# Editing a nanobody against the chaperone NapD

The target is the chaperone NapD from Zooshikella, or possibly one domain of it: MPSCNADSLPHFSSIIIYCLPDKNKQVIPALQSQAGTEVYSTDGKGKIIALLESPDYSSLMSSLKTFSHLPFVISCQLVFHYAADNEVAHEFFEKSLH

The starting nanobody, numbered sequentially like the target: QVQLQESGGGLVQPGGSLRLSCAASGFTPNIFQDRWYRQAPGEEREFVAFILVRSGRTNYADSVKGRFTISRDNGKNTLYLQMNSLKPEDTAVYFCVAFDALSPPSWGQGTQVTVSS

All structures and effects on binding described here are computed, and none has been tested by experiment.

## L102F

Leu102, in the binder's CDR3, rests against target Ile49. The L102F candidate's predicted affinity sinks far below that of the starting design, which remains the working design. The model cannot place the candidate reliably on the target. A rigid aromatic ring may fit this spot less well than leucine's smaller, branched side chain.

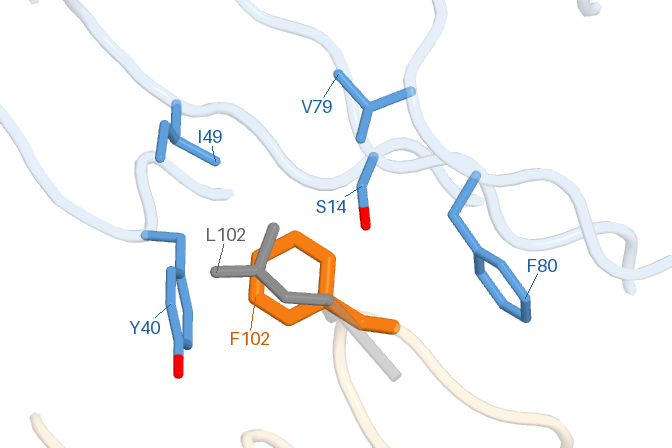
L102F beside target Ile49, Val79 and Phe80, with the old side chain gray, the new one orange and target residues blue. These views use one predicted model apiece and draw its polar contacts as dashes; the description keeps to bonds found in a majority of the models.

## I31F/L52F/F99L

The backbone of CDR1 Ile31 hydrogen-bonds to target Tyr40, while CDR2 Leu52 meets target Phe12 and CDR3 Phe99 meets target Tyr82. Together these edits lower the predicted affinity, so they are dropped. Each new residue keeps its partner, but binder Phe32 and Gln33 lose target Phe12, and binder Ala101 loses target Tyr40. The cost may lie in these disturbed neighbours.

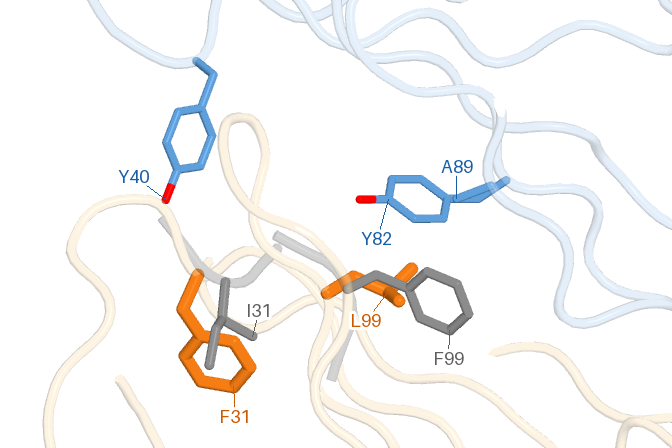
F99L and I31F with target Tyr40, Tyr82 and Ala89.

## L102F/S103P

Binder Leu102 contacts target Ile49, and its neighbour Ser103 only grazes target Phe80 and Tyr82. With this pair, interaction is predicted to be strongly disfavoured. Phe102 reaches target Ile49 and Val79, and Pro103 meets target Phe80 and Phe93. However, binder Ala101 loses target Tyr40 and binder Pro104 loses target Phe80, so the new contacts seem to compromise the loop's overall fit.

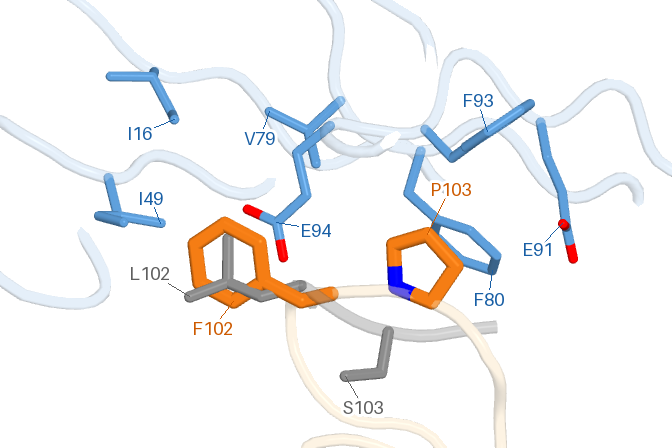
L102F/S103P near target Ile49, Val79, Phe80 and Phe93.

## F32V/L102Y

CDR1 Phe32 nestles among target Phe12, Leu51 and Tyr82, and binder Leu102 lies on target Ile49. If both edits are introduced, binding is expected to weaken sharply. No dependable pose emerges. Valine could underfill the hydrophobic cluster, and tyrosine could share phenylalanine's apparent difficulty at 102.

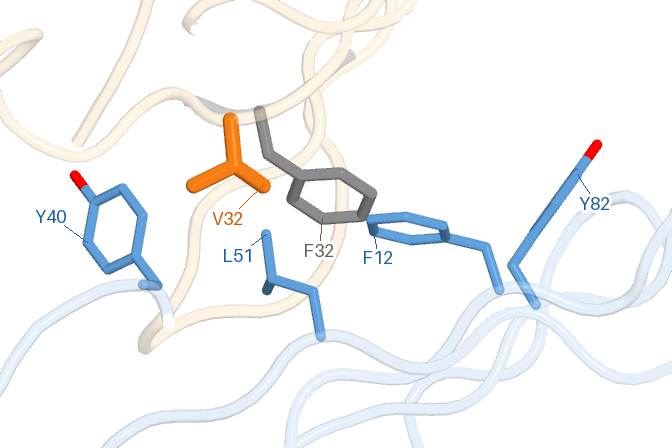
F32V among target Phe12, Tyr40, Leu51 and Tyr82.

## R35K/F50L/P105G

CDR1 Arg35 brushes target Leu9 and Phe12, CDR2 Phe50 covers target Pro10 and Phe12, and CDR3 Pro105 leans on target Tyr82. Predicted binding goes down steeply, and the binder's placement becomes uncertain. Losing an aromatic face and loosening CDR3 are both plausible costs, but the edits cannot be judged separately.

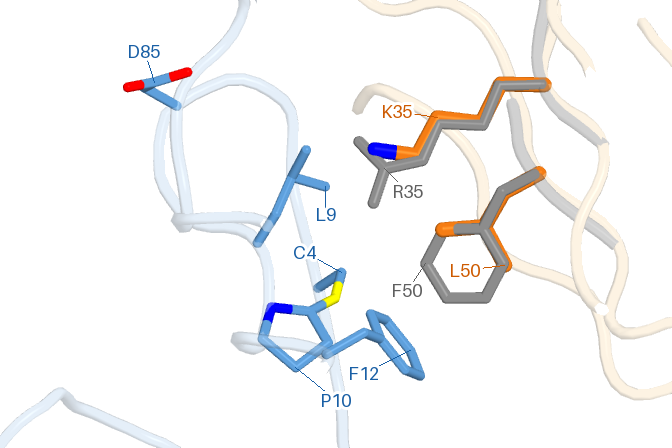
R35K and F50L, laid onto the earlier pose, near target Leu9, Pro10 and Phe12.

## F32Y/L52G

Binder Phe32 sits against target Phe12, Leu51 and Tyr82, and binder Leu52 also touches that Phe12. Modeling suggests that this pair greatly loosens binding, and it yields no trustworthy complex. One edit may force a hydroxyl into a greasy site, while the other removes a packing side chain entirely.

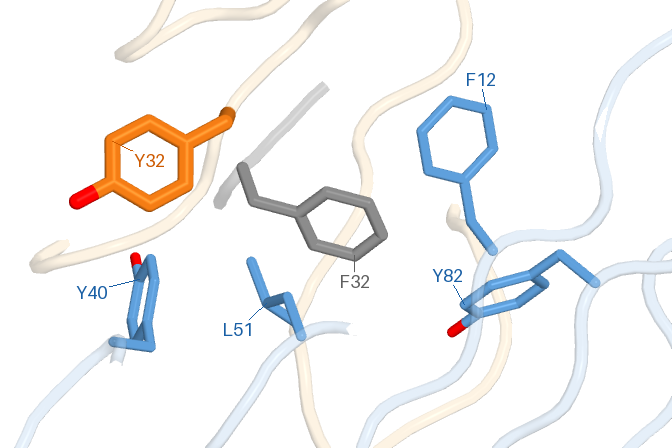
F32Y, laid onto the earlier pose, among target Phe12, Leu51 and Tyr82.

## R54Y

CDR2 Arg54 forms a salt bridge with target Glu38, hydrogen-bonds to the backbone of target Tyr40 and packs against that residue. The R54Y candidate's computed affinity falls far below the working design's. No clear pose remains. Tyrosine can pack and hydrogen-bond, but it lacks the positive charge that probably anchors this loop.

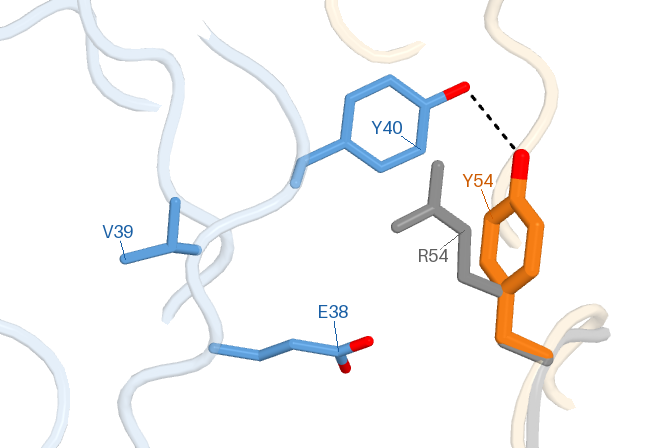
R54Y beside target Glu38, Val39 and Tyr40.

## I31D/R54A/S103V

Binder Ile31 and Arg54 both hydrogen-bond to target Tyr40, and Arg54 also pairs with target Glu38. Binder Ser103 skims target Phe80 and Tyr82. These edits greatly lower the predicted affinity and leave the pose unresolved. Losing the salt bridge would fit the R54Y result, although the other edits may contribute.

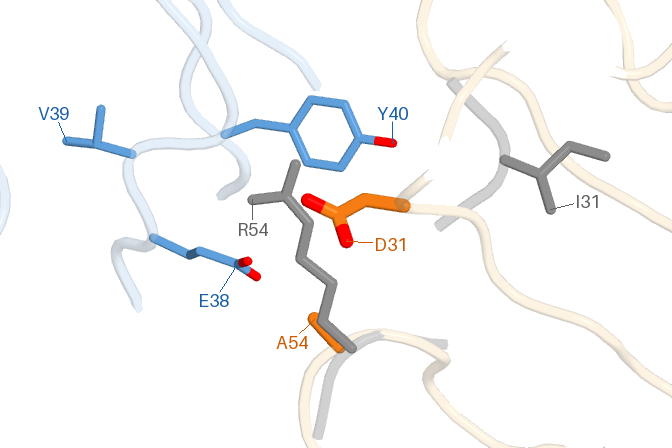
R54A and I31D, laid onto the earlier pose, near target Glu38 and Tyr40.

## F32L/R57H/S103G

Binder Phe32 occupies the target's Phe12, Leu51 and Tyr82 cluster, CDR2 Arg57 makes a salt bridge with target Glu53, and binder Ser103 lies lightly by target Phe80 and Tyr82. Interaction is expected to be heavily disfavoured, and the model settles on no convincing arrangement. Histidine is usually neutral and shorter than arginine, so it probably replaces the salt bridge poorly, while leucine offers no ring to the cluster.

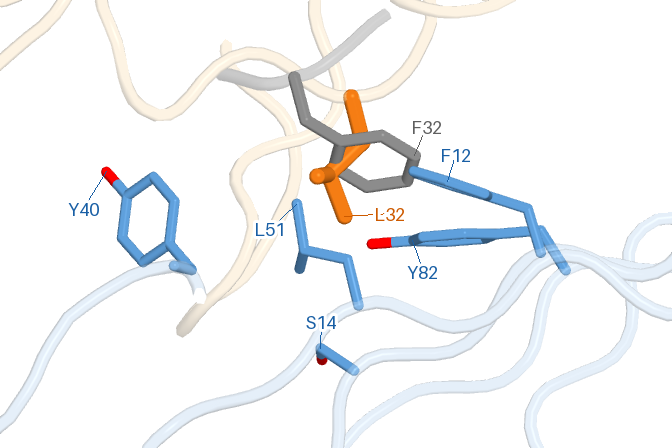
F32L among target Phe12, Tyr40, Leu51 and Tyr82.

## F99L/P104G

In CDR3, Phe99 contacts target Tyr82 and Pro104 contacts target Phe80. With both edits, binding is predicted to improve, and this candidate becomes the working design. Leu99 keeps target Tyr82, while Gly104 only grazes target Phe80 and Tyr82. The contacts do not explain the gain, though a smaller side chain and a freer backbone may let the loop settle better.

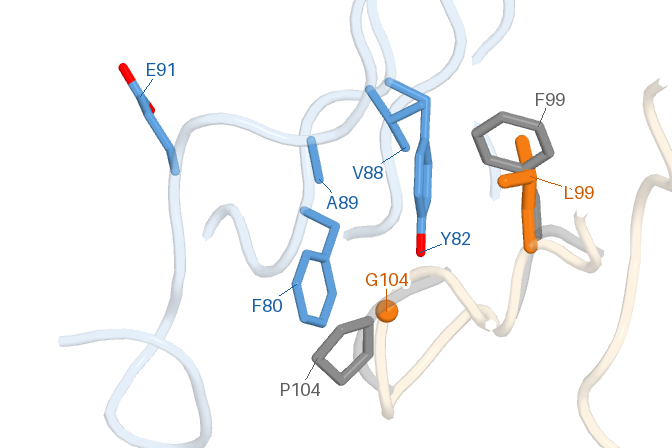
F99L/P104G near target Phe80, Tyr82 and Val88.

## P105L

Binder Pro105 now rests on target Tyr82 and Val88. Modeled binding goes down sharply with P105L, so proline stays. Leucine retains target Tyr82 but trades the hydrophobic Val88 for the charged Glu91. Proline's backbone constraint may also matter, which would fit the earlier candidate with glycine here.

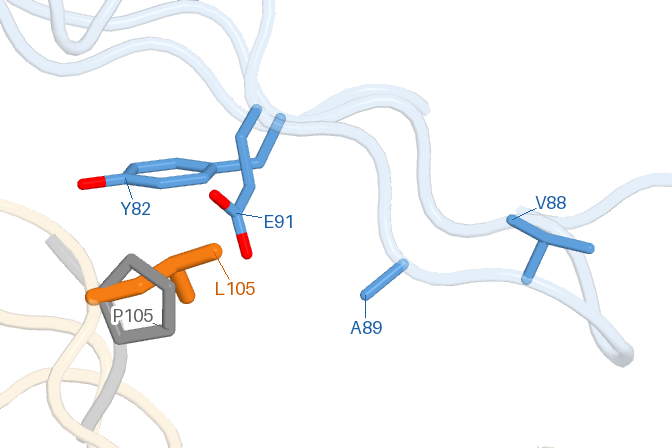
P105L near target Tyr82, Val88 and Glu91.

## L99Y

Binder Leu99 lies against target Tyr82. The modeled complex suggests that L99Y loosens binding, and the edit is not kept. Tyr99 holds the same partner, and framework Trp107 even gains target Glu87, so the contacts leave the decline unexplained. This position may simply suit a compact aliphatic side chain better than a ring.

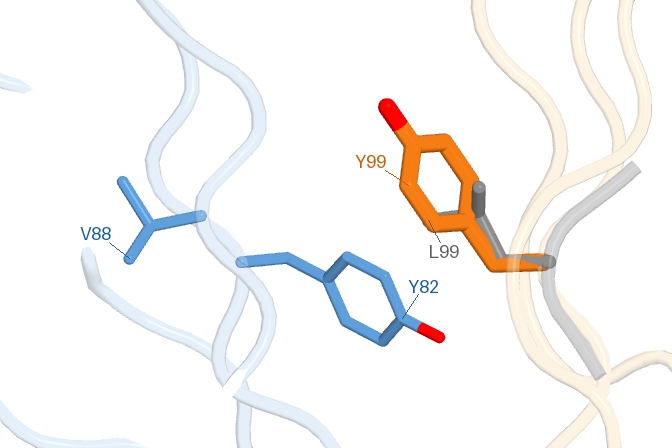
L99Y beside target Tyr82 and Val88.

## Q33E/A101L

CDR1 Gln33 touches target Phe12, and the backbone of CDR3 Ala101 hydrogen-bonds to target Ser14. This candidate's predicted affinity stays about level with the working design's, and it is not carried forward. Glu33 keeps its partner. Leu101 keeps the hydrogen bond and adds packing against target Ser14, Tyr40, Ile49 and Leu51, but binder Asn30 stops packing against that Tyr40. Gains and losses may cancel.

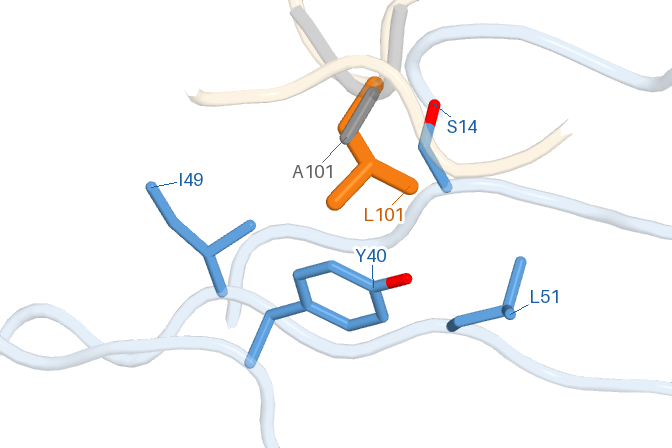
A101L among target Ser14, Tyr40, Ile49 and Leu51.

## F50Y

Binder Phe50 covers target Pro10 and Phe12. F50Y raises the predicted affinity and joins the working design. Tyr50 stays on target Phe12, though it loses Pro10 in this model. No new contact accounts for the gain, but the hydroxyl may suit a partly exposed edge while the ring continues to pack.

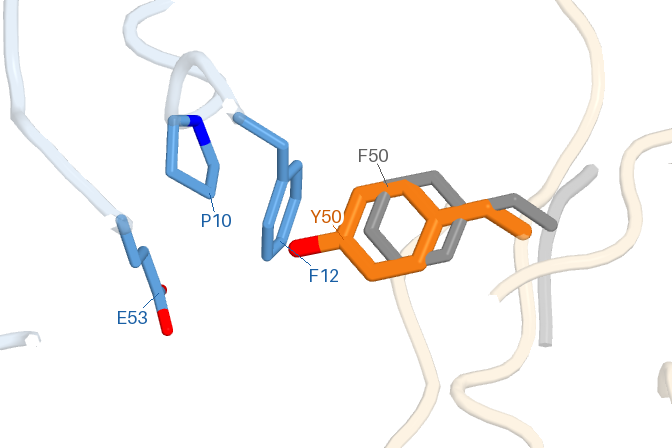
F50Y near target Pro10, Phe12 and Glu53.

## L99I/L102V/G104N

In CDR3, Leu99 meets target Tyr82, Leu102 now spans target Ile16 and Ile49, and Gly104 brushes target Phe80 and Tyr82. Under these edits, interaction is predicted to be strongly disfavoured. Ile99 keeps its partner and Asn104 packs against target Phe80, but Val102 hardly reaches target Ile49 and Phe80. Framework Glu44 also loses its hydrogen bond to target Asn86. Valine may be too short for a site where aromatic rings also appeared to fit poorly.

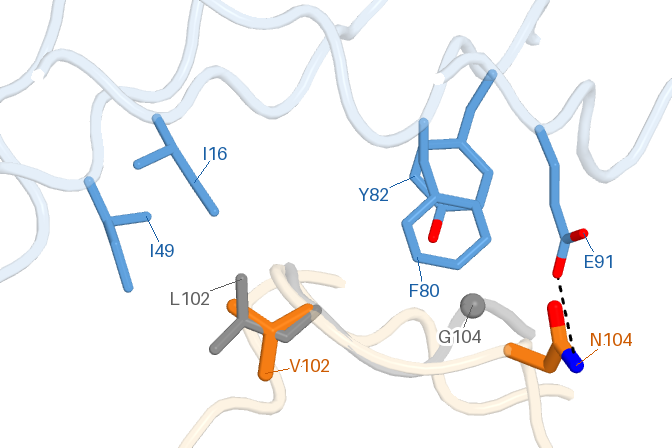
L102V and G104N near target Ile16, Ile49 and Phe80.

## N30V/R35M/G104V

CDR1 Asn30 packs against target Tyr40 and bonds to it through its own backbone. Binder Arg35 now hydrogen-bonds to the backbone of target Ala83 and touches target Val88, while binder Gly104 skims target Phe80 and Tyr82. If these edits are made, binding is expected to weaken greatly. The pose is uncertain. Methionine cannot donate arginine's hydrogen bond, and valine may stiffen CDR3 unhelpfully.

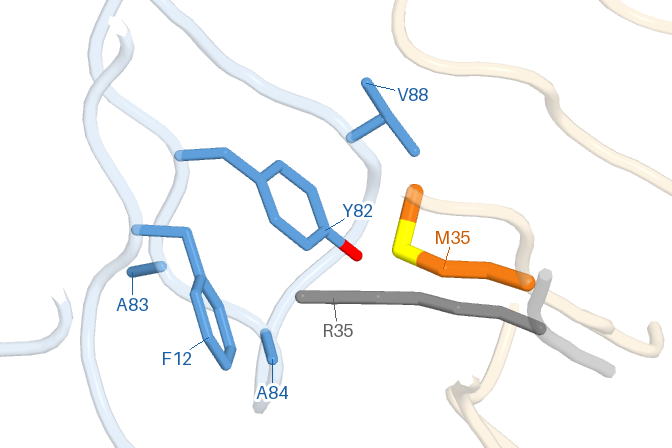
R35M near target Tyr82, Ala83 and Val88.

## N30H/L99F

Binder Asn30 engages target Tyr40, and binder Leu99 engages target Tyr82. Computed binding goes down markedly. His30 preserves the old contacts and Phe99 adds target Val88, yet binder Phe32, Glu44 and Asn59 lose target Phe12, Asn86 and Leu9, respectively. As with L99Y, a ring at 99 may be unwelcome, though His30 could share the responsibility.

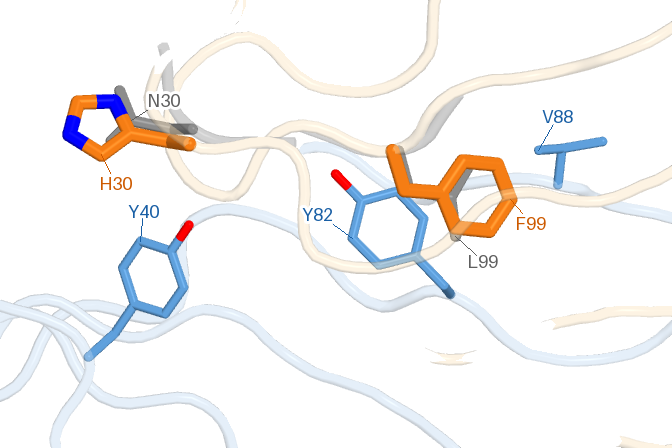
N30H/L99F with target Tyr40, Tyr82 and Val88.

## Q33E/A101L/S103R

Binder Gln33 touches target Phe12, the backbone of binder Ala101 bonds to target Ser14, and binder Ser103 grazes target Phe80. The modeled complex suggests that this trio tightens binding, and it becomes the working design.

Glu33 keeps its partner, and Leu101 again fills the space among target Ser14, Tyr40, Ile49 and Leu51, while binder Asn30 and Ile31 let go of that Tyr40. Arg103 makes only glancing contact with target Phe80. Q33E/A101L made little difference earlier, but both S103R and the F50Y background are new, so the gain cannot be assigned to one edit.

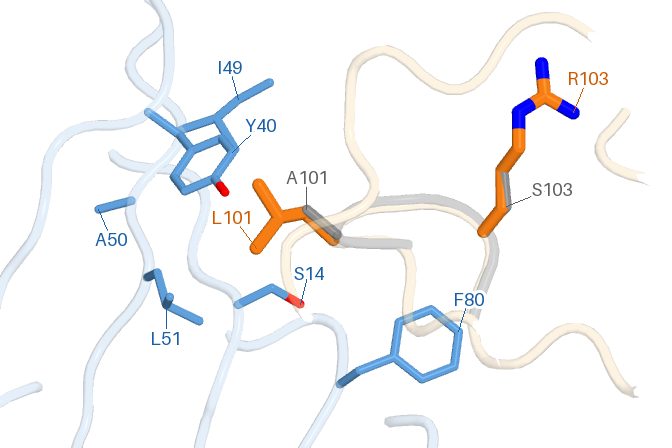
A101L and S103R near target Ser14, Tyr40, Ile49, Leu51 and Phe80.

## F32M/R35M/R103W

Binder Phe32 now contacts target Phe12, Tyr40, Leu51 and Tyr82. Binder Arg35 bonds to the backbone of target Ala83, and binder Arg103 brushes target Phe80. This candidate's predicted affinity sinks far below the working design's, and the edits are dropped.

Met32 keeps only target Tyr40 and Leu51, Met35 swaps its hydrogen bond for packing against target Tyr82, and Trp103 finds no lasting partner. The binder shifts, so that framework Tyr37 changes partners and Glu44 releases target Asn86. The ring at 32 and the hydrogen bond at 35 may both help fix its orientation.

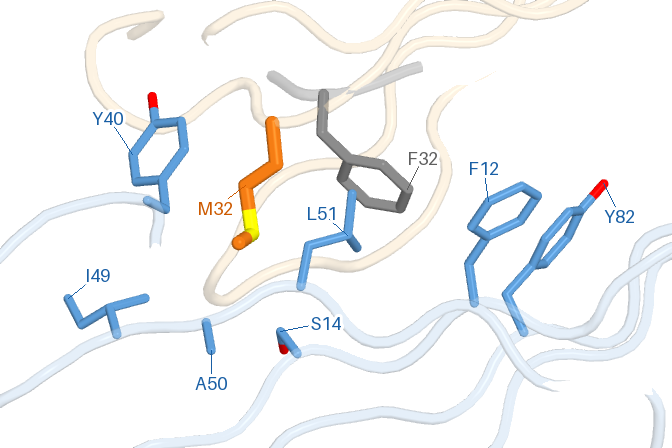
F32M among target Phe12, Tyr40, Leu51 and Tyr82.

## The resulting design

The best design carries Q33E/F50Y/F99L/A101L/S103R/P104G. It is predicted to bind far better than the starting nanobody, with a confidently modeled interface.

Its sequence is: QVQLQESGGGLVQPGGSLRLSCAASGFTPNIFEDRWYRQAPGEEREFVAYILVRSGRTNYADSVKGRFTISRDNGKNTLYLQMNSLKPEDTAVYFCVALDLLRGPSWGQGTQVTVSS

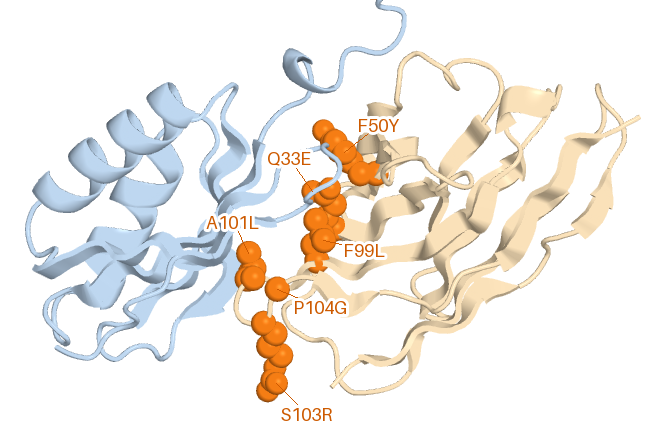
The whole final complex, with the target pale blue, the binder pale orange and the side chains that differ from the start as orange spheres.

## What this target wants from a binder

The predictions favor aromatic packing around target Phe12. Binder Phe32 links it to target Tyr40, Leu51 and Tyr82, while binder Tyr50, preferred over phenylalanine, covers it and regains target Pro10 in the final model. Every candidate that replaced Phe32 fared much worse, although each carried other edits.

In CDR3, the models favor leucines: Leu99 on target Tyr82, Leu101 beside target Tyr40, Ile49 and Leu51, and Leu102 on target Ile16 and Ile49. The backbones of binder Asp100 and Leu101 hydrogen-bond to target Tyr82 and Ser14, respectively. Pro105 is worth keeping, whereas Glu33, Leu101, Arg103 and Gly104 have support only in combinations.

Around this core, the predictions favor binder Arg54 and Arg57 opposite target Glu38 and Glu53, with the clearest evidence for Arg54. They also favor the hydrogen bonds from binder Arg35, Tyr37 and Glu44 to the target loop from Ala83 to Asn86. They argue against rings at binder positions 99 and 102, against removing those arginines, and against adding local contacts at the expense of the rest of the interface.